A lysine sits on a short helix of our target, a CENP-V/GFA domain-containing protein from Mycosphaerellaceae, in a site otherwise made of loops. We approach it with a 68-residue minibinder. Every structure and binding verdict here comes from computation rather than experiment.

Target sequence: MSTQIHGGCNCGQHKFTIPSPTEMNLCHCIDCCKWAGAFHSAHLMMSTSVIKSEGPTPKTYTVKADSGNTMERAWCNNCGAGIWIRQIEEEGKEPERTNLKAGLFERQEVCGPTMENWMKNMMPWETPAKGTKRQAVDGN

Starting binder: QSPEEILREELDFILELFESFIEWAKNYIEKYKGELSPEEIIEKIVTELEEYLDWARRRLEYVIEQLQ

Here is the predicted structure of the unmutated complex.
């Protein structure tokens, strides 16, 4: 029997129910930092199929990388809370993997970080998380 | 914790990230051979390497300044 946790944006129009997460990435890529308004963004990584969503379609912005990867970042159009980042694998098709912003959930209900990437972008005064798989760039 | 120990820990961290950079570069080559030209692949790897080295230098400079 899996334990489920609940989260949502500040205004409450987006609500999520997921199984207890087991993987979190701290991403230091520049686009994630701009989107998060911080020097990293914390992402709970999971299969899209396990996410129960309620509310309207969030606002999105899509960036196509030189390598051909397309990244979609989402936020609440009312309160601005970040919602997800996911790689679009095929236009018009929902991706198999979704990364939910960890801050949408109660702090005691989320796992600690298991990965940290784009660490070559860390500010000199930042301390890396302990016990993670550490990557200067990403895992590709 | 002594200044020497602090610097050693930072160098170990920087080395750890360099090892992950090498792994990234090997995987990048394998993933995009046949999809990107060799010149495009090399340009990306060199760009990321230069940014990594700049980061490592700036981090060491910061740590050394904090030890004073």

That lysine is the target's K120, and it meets E48, E51, Y52 and W55 on the binder's second helix. Further along, binder R59 and Y62 face the target loop around P124. On the first helix, binder F13, E16, L17, S20 and W24 cover target M119 and the stretch from R134 to N140. All mutations are in the binder, and each variant is compared with the current lead, initially the starting design.

Problem: Would Y28L+E48K+E51M+Y62R help or hurt the predicted interaction?

Solution: Hurt, badly. The variant has no reliable docked position. Both salt bridges to target K120 lose their acid, and K48 would set one positive charge against another, a plausible cause among several changes.

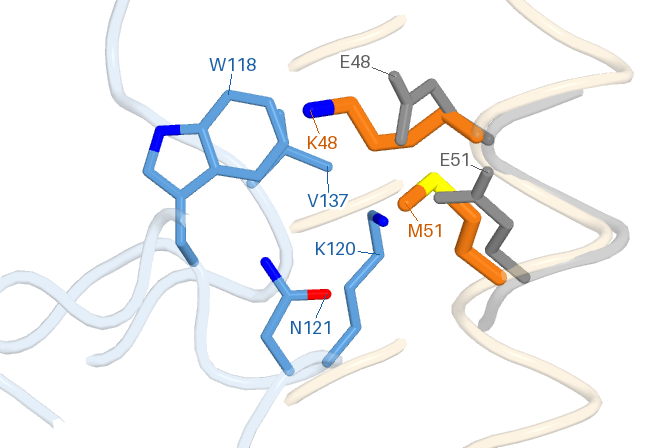
E48K and E51M, overlaid on the lead's pose near target W118 and K120, with old side chains gray, new ones orange and target residues blue. Dashes in these pictures mark polar contacts in a single prediction; the description keeps to bonds found in a majority of the models.

Problem: Categorise W24N+Y28L+K31S: is it predicted to enhance affinity, reduce it, or neither?

Solution: It reduces it sharply. Binder W24 lies against target V137 and D138 and hydrogen-bonds to N140, whereas the small asparagine keeps only V137. The other two positions lose their faint contacts. Shedding the broad ring probably contributes.

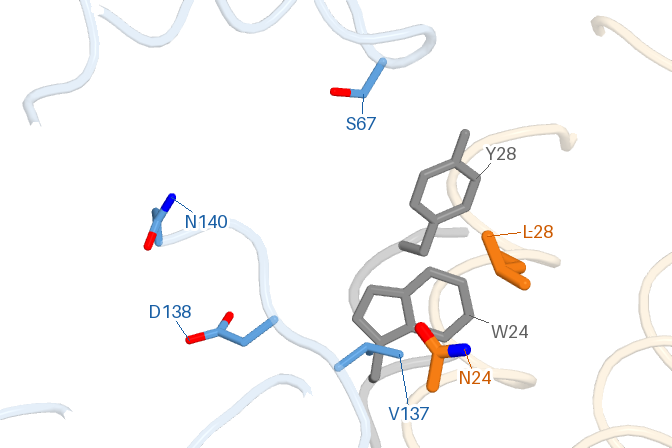
W24N and Y28L beside target S67, V137, D138 and N140.

Problem: What is your verdict on S20W+K31G+R59N for modelled binding: help, hindrance or neither?

Solution: A major hindrance, with no convincing complex. Binder S20 hydrogen-bonds to the backbone of target A136, where tryptophan may be too bulky. Asparagine probably also lacks the reach of binder R59 toward the backbone of target P124 and E126.

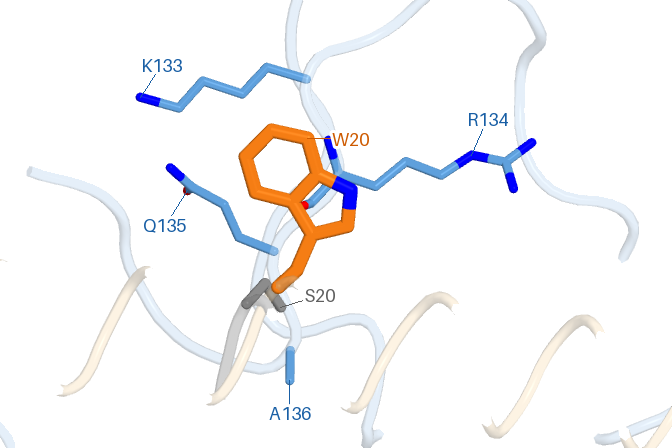
S20W near target R134, Q135 and A136.

Problem: Should Y32M+Y52F+W55F+Y62F help or hurt predicted binding?

Solution: Help, and this variant becomes the current lead. Binder M32 still touches target S67, without tyrosine's hydrogen bond. F52 trades target K120 for A136, F55 gives up a backbone hydrogen bond to target M122 but adds M119 alongside K120, and F62 stays on target P124 and W125. Binder R59 gains a bond to the target's M123 backbone. Nonpolar packing may outweigh the lost bonds, though no single mutation can claim the gain.

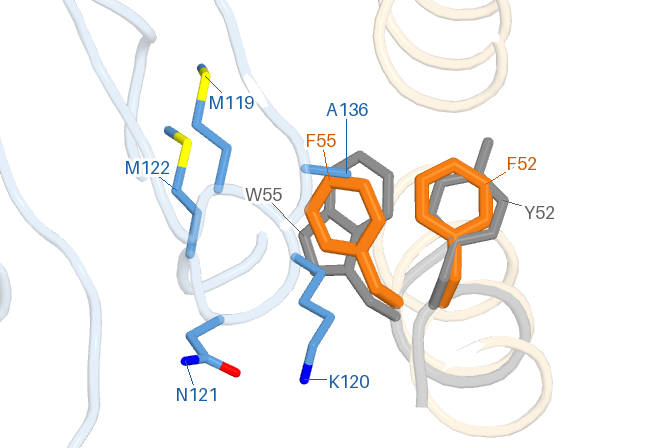
W55F and Y52F among target M119, K120, M122 and A136.

Problem: Is F13H+E51L+R59Y expected to raise affinity, lower it, or leave it alone?

Solution: Lower it greatly, and the binder's placement becomes uncertain. Binder F13 nestles among target M119, P128 and R134, a setting that may suit polar histidine poorly. The variant also removes an acid paired with target K120 and the backbone-binding arginine.

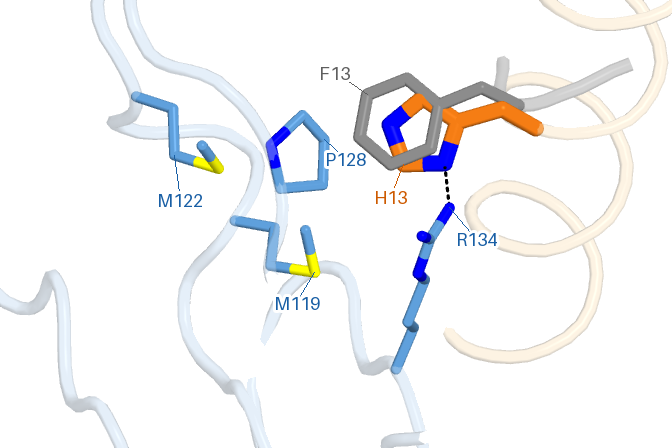
F13H among target M119, P128 and R134.

Problem: For modelled binding, is E16D+K31I+K44V+E48R a help, a hindrance or neither?

Solution: A large hindrance. The shorter D16 only grazes target R134, and R48 rests on target W118 instead of pairing with K120, so two salt bridges disappear. I31 also loses a hydrogen bond to target N69. Both length and charge seem to matter.

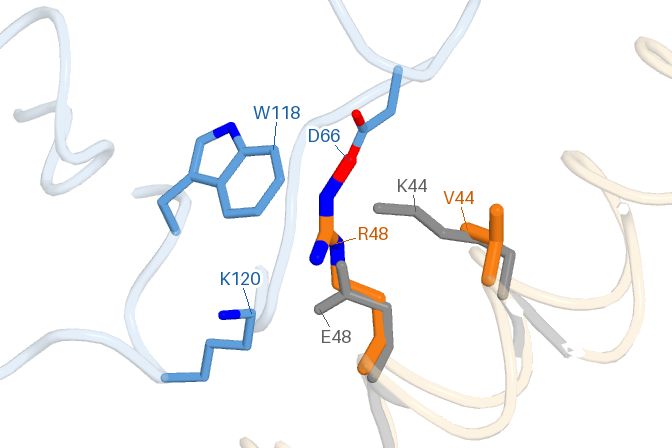
E48R and K44V near target D66, W118 and K120.

Problem: Would L17V+N27E+F62Y help or hurt in the prediction?

Solution: Hurt, considerably. Binder L17 touches target M119, R134, Q135 and A136, but valine reaches only M119 and A136, and binder F52 loses A136. The other two positions keep their partners, which suggests underfilling at 17.

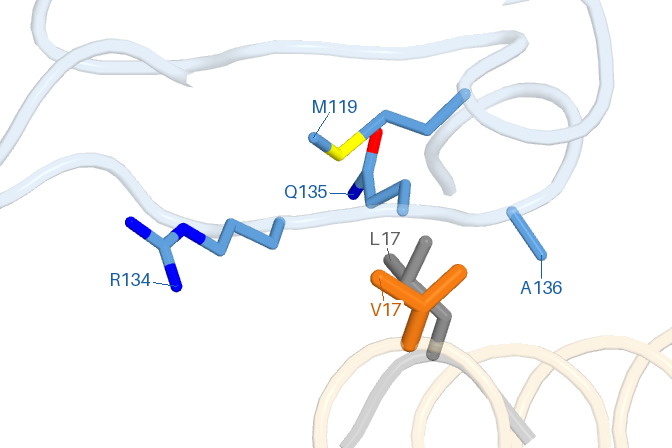
L17V facing target M119, R134, Q135 and A136.

Problem: How would you class L17F+W24L+E48D+F52L: enhancing, reducing or neutral for predicted affinity?

Solution: Strongly reducing, with no dependable binding mode. Phenylalanine may crowd the leucine's space, while the rings against target V137 and A136 become smaller leucines and an acid serving target K120 is shortened. We cannot separate these effects.

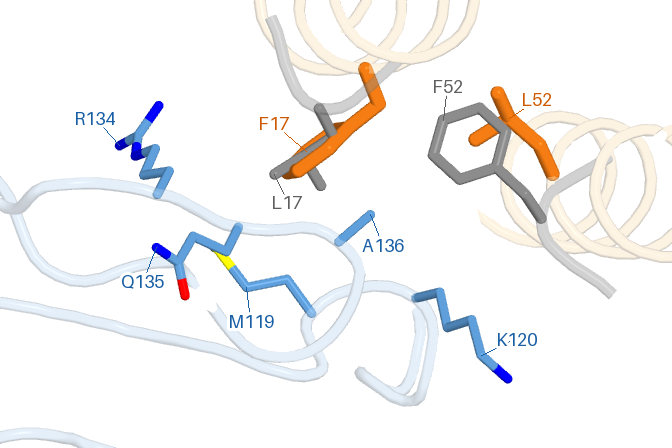
L17F and F52L near target M119, K120 and A136.

Problem: Your verdict on L17F+R58M+R59Y+F62N: an expected help, hindrance or neither?

Solution: A severe hindrance, and no trustworthy complex forms. Besides enlarging position 17, this removes the arginine and the ring that hold the target loop from M123 to E126. Polar asparagine seems a poor partner for proline and tryptophan.

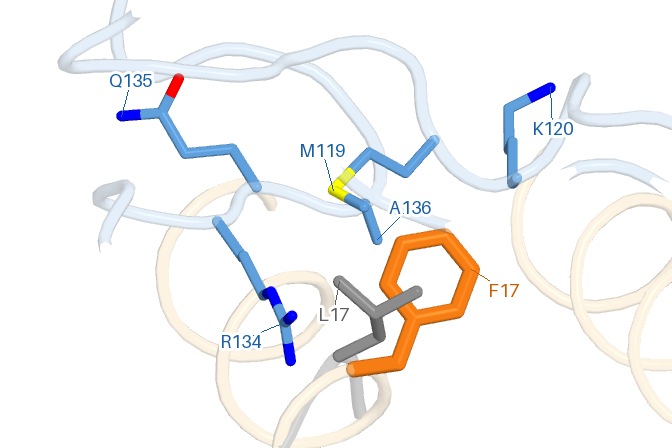
L17F, overlaid on the lead's pose beside target M119, R134 and A136.

Problem: Does K44F+E48L+R59A+F62V help or hurt the computed interaction?

Solution: It hurts greatly, leaving the docking unresolved. Leucine cannot form a salt bridge with target K120, alanine's side chain cannot hydrogen-bond to the loop, and valine offers target P124 and W125 less surface. Any of these could contribute.

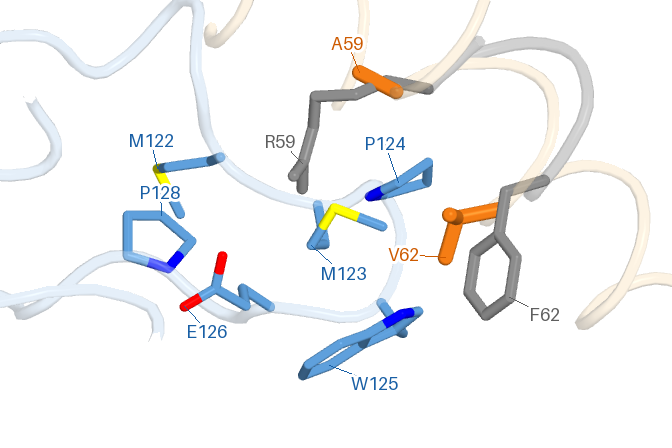
R59A and F62V, overlaid on the lead's pose along target M122 to E126.

Problem: Categorise F13R+E48L+R59Q by predicted affinity: higher, lower or unchanged?

Solution: Much lower. Binder R13 keeps target P128 but loses M119 and brings a positive charge close to target R134. L48 merely brushes target K120, and Q59 skims the loop without arginine's hydrogen bonds. Repulsion and lost polar contacts probably add up.

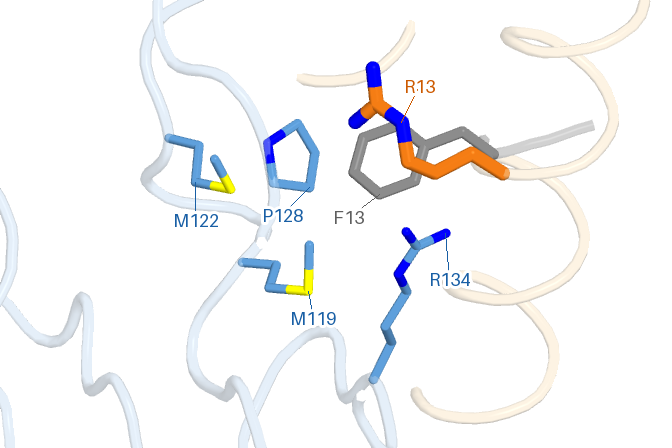
F13R beside target M119, P128 and R134.

Problem: Is S20W+E48W+F52K+F55D a help, a hindrance or neither in the model?

Solution: A great hindrance, with no credible placement. Charges replace the rings against target A136, M119 and K120, and burying charge is generally costly. Bulky tryptophans also displace a hydrogen-bonding serine and a salt-bridging glutamate.

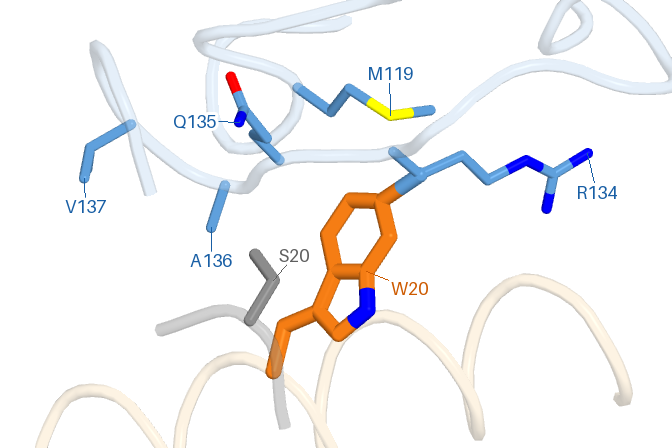
S20W near target Q135, A136 and V137.

Problem: Would you expect E16L+L17F+K31D+F62L to help or hurt binding?

Solution: The prediction is that it hurts badly, with no settled complex. Target R134 loses its acidic partner while the neighbouring binder leucine grows. Every variant with L17F has fared this way, though always alongside other mutations.

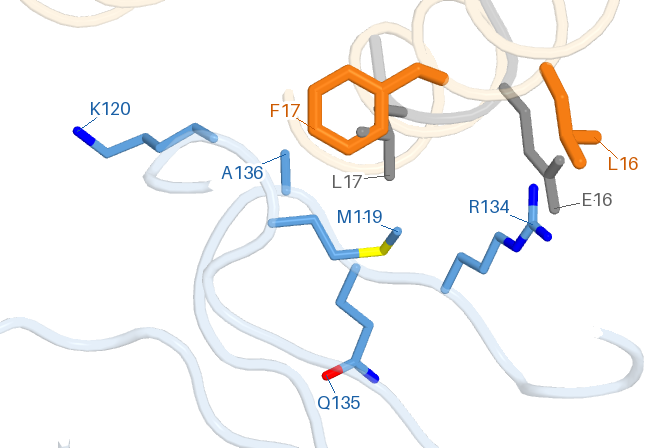
L17F and E16L around target M119, R134 and A136.

Problem: Is L17D+K31L+E51W enhancing, reducing or neutral for computed affinity?

Solution: Heavily reducing, and the binder finds no clear position. Aspartate puts a charge where leucine meets nonpolar target M119 and A136, probably at a price. The hydrogen-bonding lysine facing target N69 and an acid facing K120 also go.

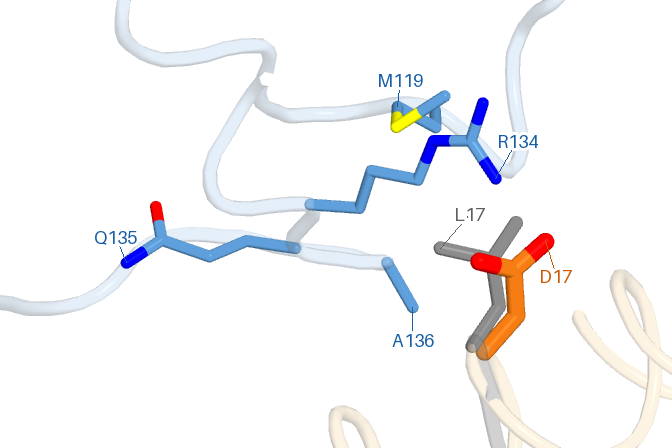
L17D, overlaid on the lead's pose near target M119, R134 and A136.

Problem: What do you make of S20T+E61K+F62Y for predicted binding: help, hindrance or neither?

Solution: Neither, really, so the current lead stays. Threonine preserves serine's contact with target Q135 and its bond to the A136 backbone. Tyrosine still covers target P124 and W125, and position 61 has no lasting contact either way. Keeping the hydroxyl and the ring apparently suffices.

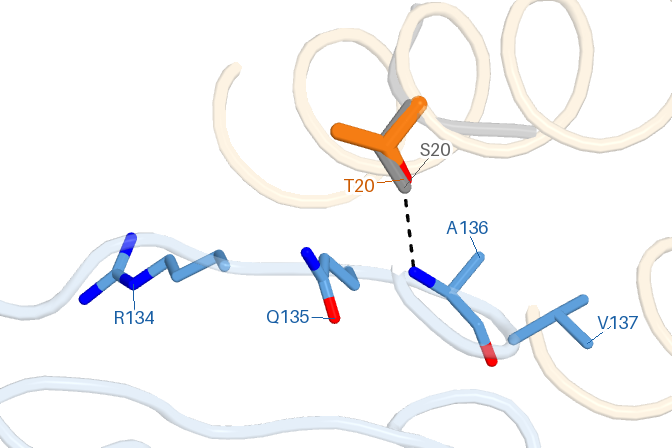
S20T beside target Q135 and A136.

Problem: Will E16Q+L17I+K44M help or hurt the modelled interaction?

Solution: Hurt, though less drastically than the earlier losses. Binder Q16 offers target R134 a hydrogen bond in place of a salt bridge. I17 misses target Q135, and binder F52 again loses A136, while M44 settles against target D66. Even leucine's isomer may fit less well.

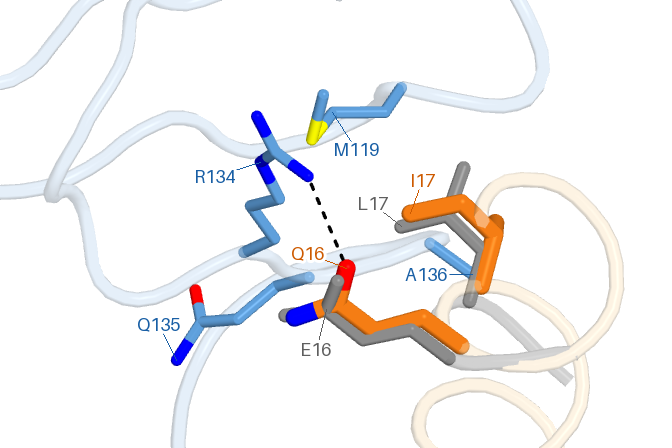
L17I and E16Q near target M119, R134, Q135 and A136.

Problem: Where does K31E+F55L+R58H+R59M fall for expected affinity: enhancing, reducing or neutral?

Solution: Markedly reducing, with no well-defined complex. Methionine is long but cannot donate arginine's hydrogen bonds to the backbone of target M123 and E126. Leucine also replaces the ring on target M119 and K120, so the blame may be shared.

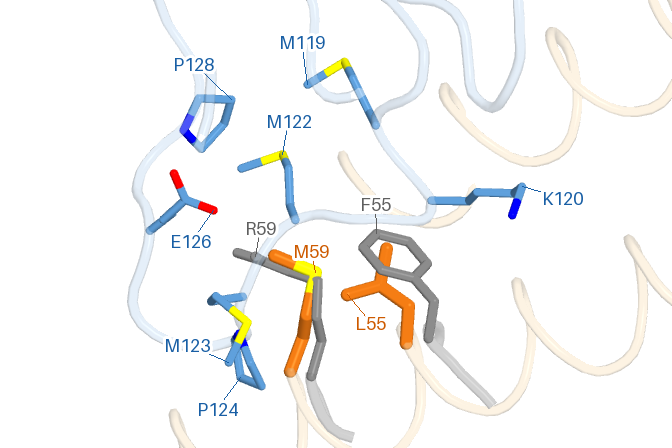
R59M and F55L near target M119, K120, M123 and E126.

Problem: And your verdict on E30K+L36K+R57V: a predicted help, hindrance or neither?

Solution: A help, and the variant becomes the current lead. None of these positions had a lasting target contact. Now K36, in the binder's loop, hydrogen-bonds to the backbone of target D66, and binder E51 adds packing against K120. The new bond is a plausible reason, but indirect effects from 30 and 57 remain possible.

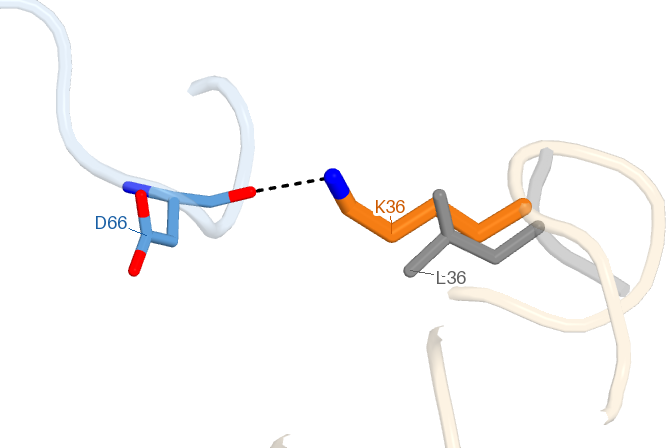
L36K beside target D66.

Problem: Would L17A+F21Y+R59N help or hurt predicted binding?

Solution: Hurt, severely, with no reliable docking. Alanine likely leaves a gap beside target M119, tyrosine adds a hydroxyl to a ring facing nonpolar target V137, and asparagine shortens the side chain bonded to target M123, P124 and E126.

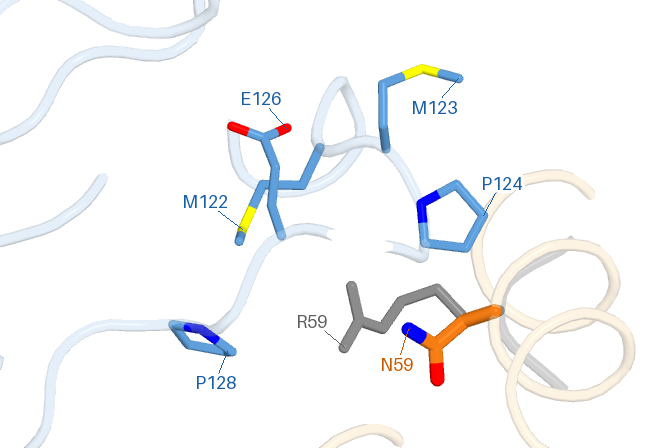
R59N near target M123, P124 and E126.

The best design overall carries Y32M+Y52F+W55F+Y62F and E30K+L36K+R57V. Its predicted binding is far better than the start's, and its interface is modelled with confidence.

Final binder: QSPEEILREELDFILELFESFIEWAKNYIKKMKGEKSPEEIIEKIVTELEEFLDFAVRRLEFVIEQLQ

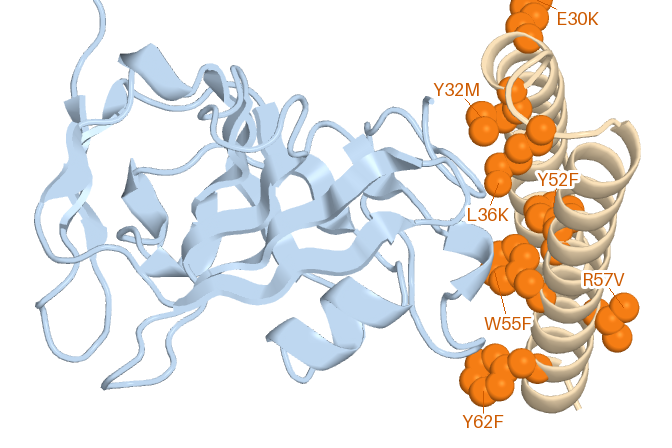
The final complex, target pale blue and binder pale orange, with side chains that differ from the start as orange spheres.

So what does this target want? Since mutations always come in groups, advice for each position is an inference. The predictions favor a nonpolar centre around target M119 and A136, made of binder L17, F13, F52 and F55, with binder F21 and W24 against target V137. They favor a small hydroxyl side chain at binder 20 and phenylalanine or tyrosine at 62.

Around that centre, they favor glutamate at binder 16 for target R134 and at 48 and 51 for target K120. Arginine at 59 holds the backbone of target M123, P124 and E126. At the edge, binder K36 and K44 engage target D66, and M32 rests on target S67.

They disfavor replacing binder L17 or R59, putting bulk at 20, burying charge in the centre, and setting positive side chains opposite target K120 or R134.